User: The target is a bacterial DUF6998 domain-containing protein: MKLETYTTLELVRAYGEIQKELKSREVIRSKNVVGDLGEYIAINYYNKTPNLPNLQAAPTGTQNIDAISRNGDRYSIKSTTGNVTGVFYGLPNYNSDEKPIQKFEYVIIVKFGNNIDLEKIYELNWDQFLSMKKWHKRMQAWNLPVNNKLPLNSTIIFDSDKDTNFNF

My starting design is an 84-residue minibinder: MTAQEIDDKFWEAQQKELKKYYKAFKKLKKGESFEMKLPKHEKPVKFGKKGPKKGKSILVNGMAEMLRLLRKELDKELKKLKKQ

Folding the sequences together gives this model.
Amino acid sequence: MKLETYTTLELVRAYGEIQKELKSREVIRSKNVVGDLGEYIAINYYNKTPNLPNLQAAPTGTQNIDAISRNGDRYSIKSTTGNVTGVFYGLPNYNSDEKPIQKFEYVIIVKFGNNIDLEKIYELNWDQFLSMKKWHKRMQAWNLPVNNKLPLNSTIIFDSDKDTNFNF
Amino acid sequence: MTAQEIDDKFWEAQQKELKKYYKAFKKLKKGESFEMKLPKHEKPVKFGKKGPKKGKSILVNGMAEMLRLLRKELDKELKKLKKQ
Repeated sequence: MKLETYTTLELVRAYGEIQKELKSREVIRSKNVVGDLGEYIAINYYNKTPNLPNLQAAPTGTQNIDAISRNGDRYSIKSTTGNVTGVFYGLPNYNSDEKPIQKFEYVIIVKFGNNIDLEKIYELNWDQFLSMKKWHKRMQAWNLPVNNKLPLNSTIIFDSDKDTNFNF
Repeated sequence: MTAQEIDDKFWEAQQKELKKYYKAFKKLKKGESFEMKLPKHEKPVKFGKKGPKKGKSILVNGMAEMLRLLRKELDKELKKLKKQ
């Protein structure tokens, strides 16, 4: 298979179908690449969309911060195929009286369908993040629900039902 | 010069300053700081490994601070352009 003749979008779609088939055969259990893909898509979408700030990836391994805008705003980028994001570390526990120190100005949530097809991109500012966060008991950290309340407490940056021309 | 042309030159300047920051930051020992003279800033700006225990946060927070300072100068230039 000559992969270099495929567009990025074709490769992502094919990868999704391969993962779905291997998952149905119980060979694999997770979608480990989803986070890296979501970061790539979010940064590319912001950089190609008028009136959105340009983003550049932060150094790998930075806690809570995945990108920085040209305006100096710090972005955390979370991706999911399900109904919750991964966790945010370094914030006070649910029973702490300590006020959280702001770690980032925005969160981007990249929602994929089960075939790793891009469905929506949401943006929350810090206050929206604080209002929406939920305590994850097992991880002992905060995450965000991805449910029908999210559109009411965020900005929808991309919606596949309305914008069918995005290529990355 | 148009607003878009000012914005494009500003992006290039930001990347130049970020390269200087990375080079200086990589040379720092723990607890050290350094100063940079940013475009259109009269006083040097201090950066360094003085923040939280997670070292990469210090690097990224400094990047964000630098970009915010440079953004303030862009906003001033764009205001001048609108007023002619």

Where do they meet?

Expert: On the binder's first helix, D7, W11 and Q14 gather around target R70. Its second helix lies along the target loop from P59 to I65, and against target I68, N71, G72 and R74. Every structure here, and every gain or loss in binding, is computed rather than measured.

User: Would ordering S57N+L67F give me a better binder than I have now?

Expert: Yes, a far better one is predicted. On helix 2, S57 only grazes target T62, whereas N57 rests on target Q63 and hydrogen-bonds to its backbone. Binder position 67 shifts from target G72 to the hydrophobic I68, and helix 1 gains packing. Neither substitution can be credited alone, and both carry forward.

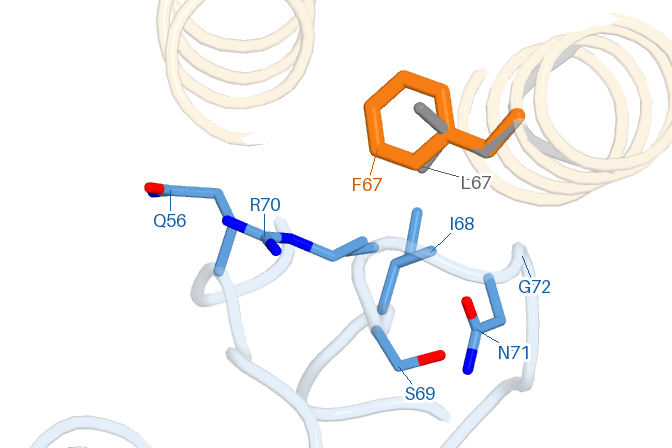
L67F is shown near target I68 and G72, with the old side chain gray, the new one orange and target residues blue. Only one of the repeated predictions is pictured each time, with dashes for its possible hydrogen bonds; the text counts only contacts that most of the models share.

User: After Q15T, how well does this binder bind?

Expert: Far less well than before, by prediction. Q15, on helix 1, lies against target Q56. Threonine may be too short to reach it, but this design has no reliable pose to check.

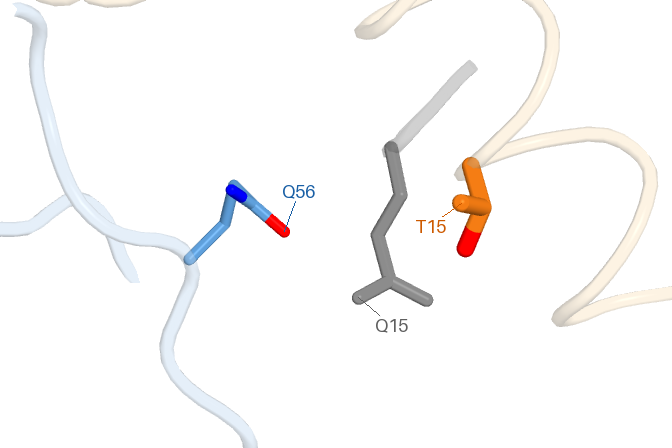
Q15T is overlaid on the earlier pose beside target Q56.

User: Y22F: keep or toss, binding-wise?

Expert: Toss; predicted binding worsens sharply. Y22, on helix 1, sits against target P59, while F22 meets target I68, R70 and G72. That move suggests the binder seats differently without the hydroxyl.

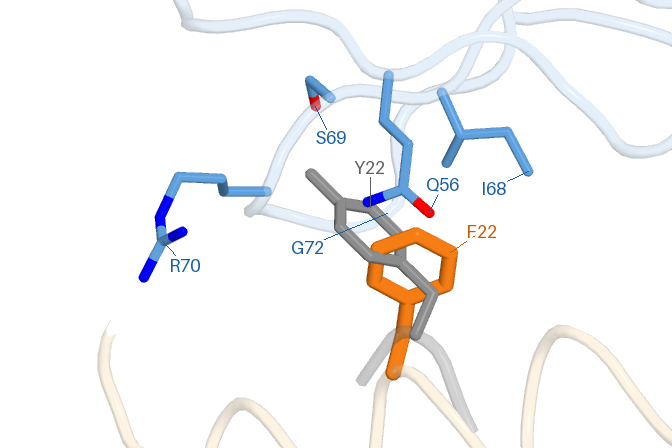
Y22F appears near target I68, R70 and G72, with the old binder overlaid on the new pose.

User: Does R71D weaken the interaction between the binder and the target?

Expert: Yes, it is predicted to weaken it greatly. R71, on helix 2, is near the similarly charged target R70, so an acid looks attractive. Yet no dependable pose emerges, and the contacts leave the loss unexplained.

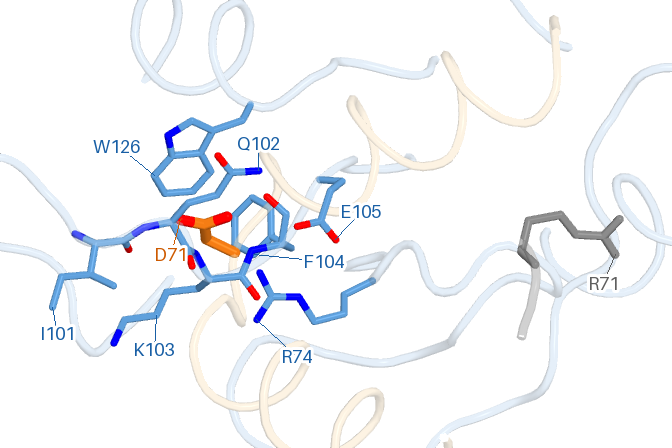
R71D is overlaid on the earlier pose, with target residues including R74, K103 and E105.

User: How would K56L change the interaction with the target?

Expert: It is expected to strengthen it. K56, on helix 2, hydrogen-bonds to the backbone of target T60. L56 instead nestles against target P59 and G61, and binder L18 also reaches that proline. This patch seems to suit nonpolar packing. K56L joins S57N+L67F in the best design so far.

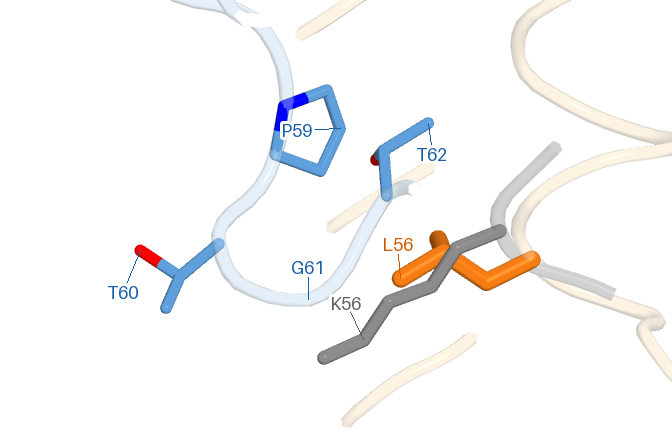
K56L is shown beside target P59, T60, G61 and T62.

User: Does D8P+Q14I make the binder–target association less stable?

Expert: Yes, the modelled association becomes much less stable. On helix 1, D8 forms a salt bridge with target R70, and Q14 hydrogen-bonds to that arginine's backbone. Neither new side chain can do those jobs, and proline may disturb the helix. The pose is uncertain, and the two effects can't be separated.

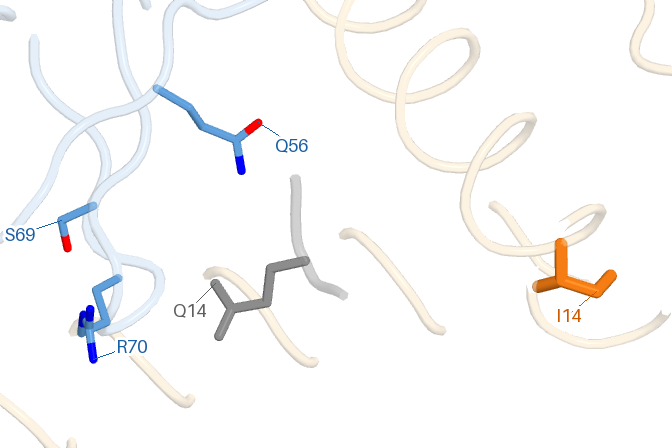
Q14I is overlaid on the earlier pose near target Q56, S69 and R70.

User: Would ordering L56D give me a better binder?

Expert: No, a far worse one is predicted. Leucine's packing against target P59 and G61 disappears, and aspartate finds no lasting partner, consistent with a preference for a nonpolar side chain here.

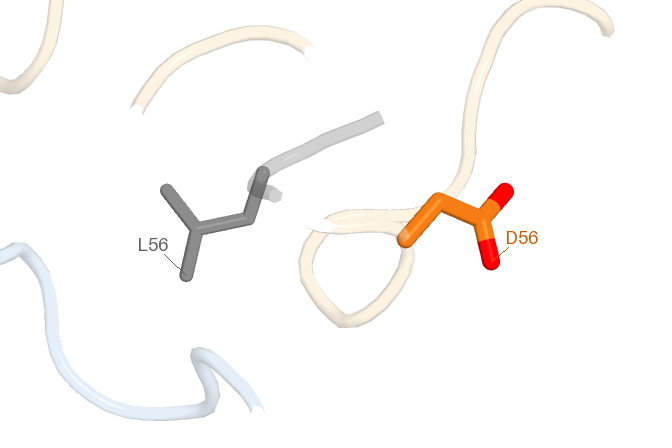
L56D is shown with the old binder overlaid on the new pose.

User: After L18R+K30S, how well does this binder bind?

Expert: Much less well, the predictions say. L18, on helix 1, touches target Q56 and P59; R18 hydrogen-bonds to that glutamine but leaves the proline. Binder position 30, in a loop, makes no persistent contact either way. Lost nonpolar packing is a plausible cause, though neither substitution is tested alone.

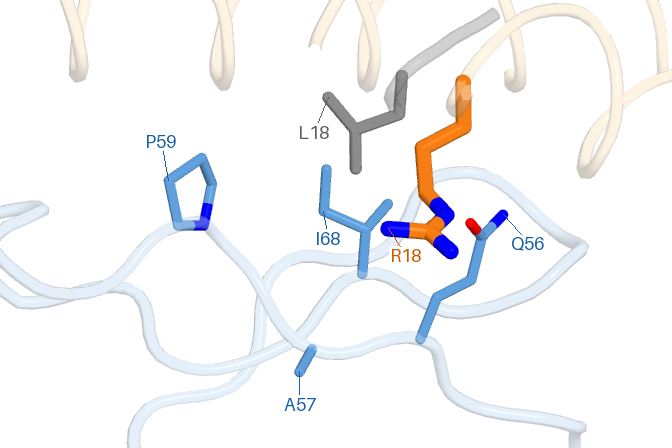
L18R is shown with target Q56, A57, P59 and I68.

User: R71I: keep or toss?

Expert: Toss; computed binding falls steeply. Isoleucine removes the like charge near target R70 but only brushes it and target N71. Binder D8 also loses its salt bridge, which may outweigh any relief from repulsion.

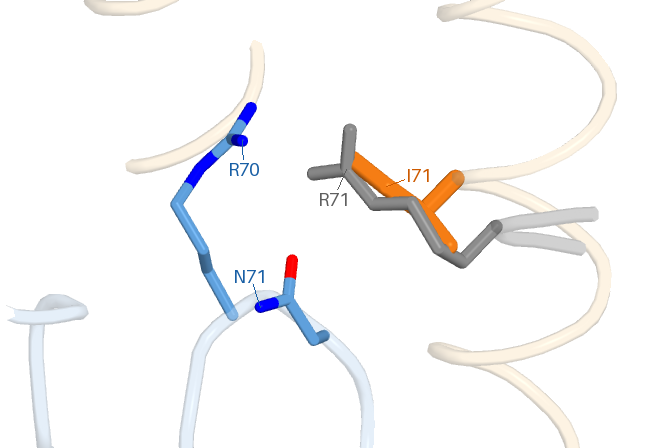
R71I is shown beside target R70 and N71.

User: Does N57Q+A64H weaken the interaction?

Expert: Yes, the modelled interaction weakens. The longer Q57 loses the backbone hydrogen bond to target Q63. On the same helix, A64 fits against target I68 and R74; H64 keeps the latter and bonds to the backbone of target G72. Binder R68 loses its own bond there and its salt bridge to target E105. Histidine may crowd it out, but either substitution could be responsible.

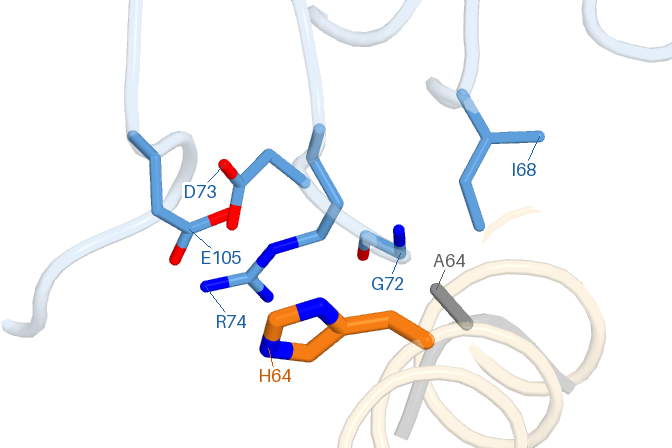
A64H is shown among target I68, G72, R74 and E105.

User: How would R68D change the interaction with the target?

Expert: It would weaken it, by prediction. R68, on helix 2, bonds to the backbone of target G72 and pairs with target E105, while D68 merely skims target N71 and G72. Arginine's reach and charge seem worth its closeness to target R74.

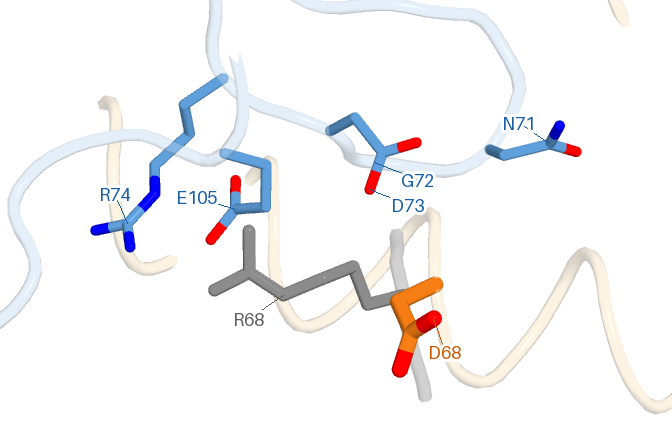
R68D is shown near target N71, G72, R74 and E105.

User: Does R71Q make the association less stable?

Expert: Yes, predicted stability drops, though less than with aspartate or isoleucine. Q71 replaces the like-charge approach to target R70 with a hydrogen bond, but binder D8 again loses its salt bridge. Arginine may help indirectly, by maintaining the surrounding arrangement.

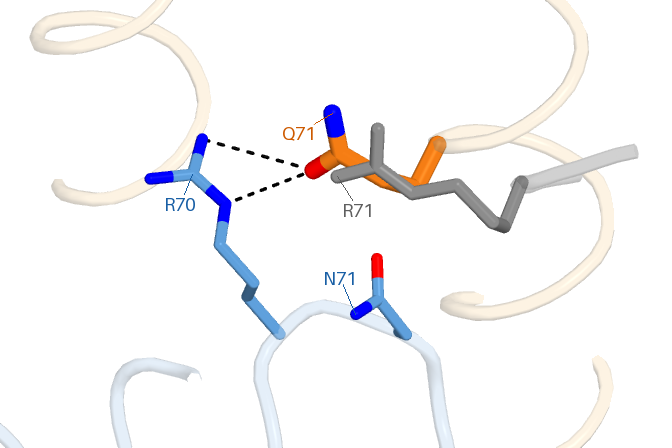
R71Q is shown beside target R70 and N71.

User: Would ordering D7W+D8E give me a better binder?

Expert: No, it is expected to be much worse. Both helix 1 aspartates form salt bridges with target R70. Tryptophan removes a charge and glutamate moves the other outward, which may spoil the pairing, but there is no trustworthy pose to examine.

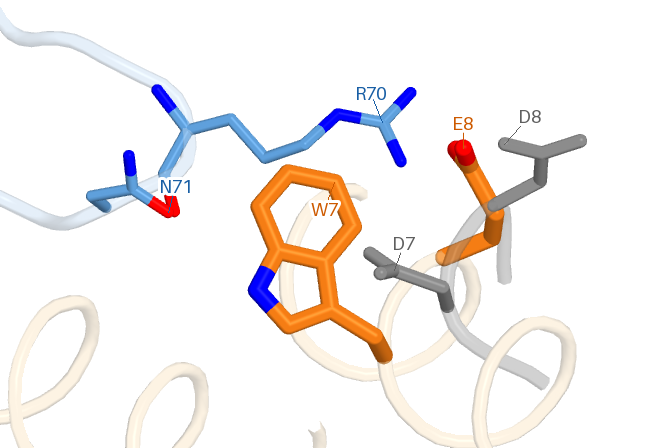
D7W+D8E is overlaid on the earlier pose near target R70 and N71.

User: After Q15H, how well does this binder bind?

Expert: It is predicted to bind far less well. H15 trades glutamine's packing against target Q56 for a hydrogen bond to it. The contacts don't account for so large a drop.

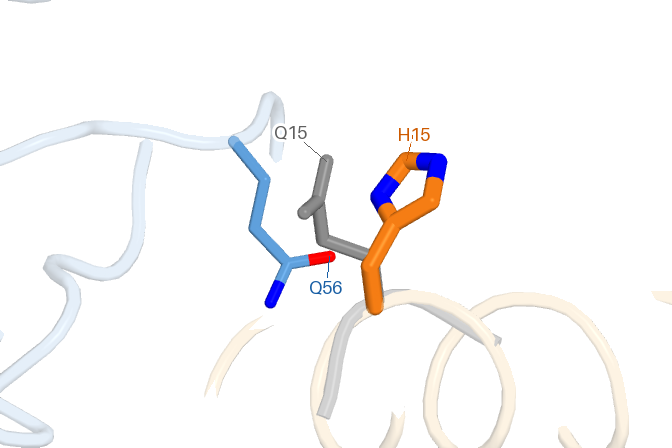
Q15H is shown beside target Q56.

User: D7Y: keep or toss, binding-wise?

Expert: Toss; modelled binding worsens greatly. Tyrosine leans on target R70 but gives up the salt bridge, and binder L18 slips off target P59. Charge appears to matter more than bulk here.

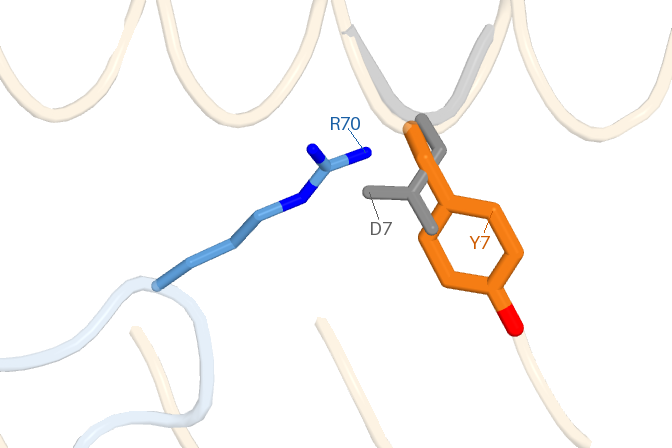
D7Y is shown beside target R70.

User: Which design is best overall?

Expert: K56L+S57N+L67F, predicted to bind far better than the start, with a confidently modelled interface: MTAQEIDDKFWEAQQKELKKYYKAFKKLKKGESFEMKLPKHEKPVKFGKKGPKKGLNILVNGMAEMFRLLRKELDKELKKLKKQ

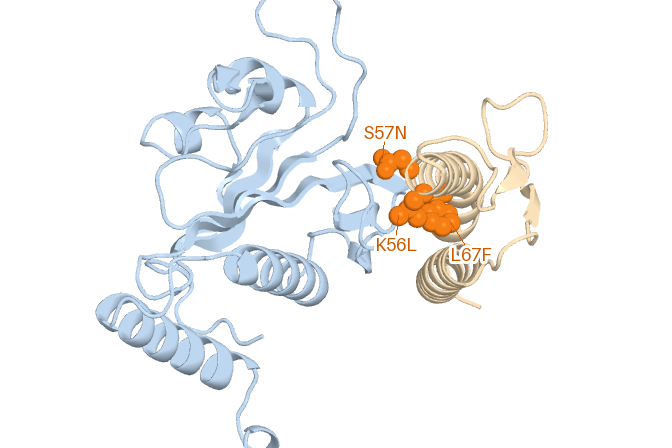
The final complex is shown with the target pale blue, the binder pale orange and the side chains of K56L+S57N+L67F as orange spheres.

User: What does this target want from a binder?

Expert: On helix 1, the predictions favor acidic D7 and D8 around target R70, Q14 bonding to its backbone, and aromatic W11 spread alongside. Q15, L18 and Y22 cover target Q56 and P59.

On helix 2, they favor nonpolar L56 and V60 by target P59, hydrogen-bonding N57 and N61 at target Q63 and R74, a small A64, and a long, positive R68 reaching target G72 and E105. F67 arrives with N57 but has no steady contact in the final complex, so its contribution is uncertain.

They disfavor losing the binder's acid at 7, or placing one at 56, 68 or 71. They also prefer binder Q15, Y22 and R71 to every replacement tried, even those that look conservative or add a hydrogen bond.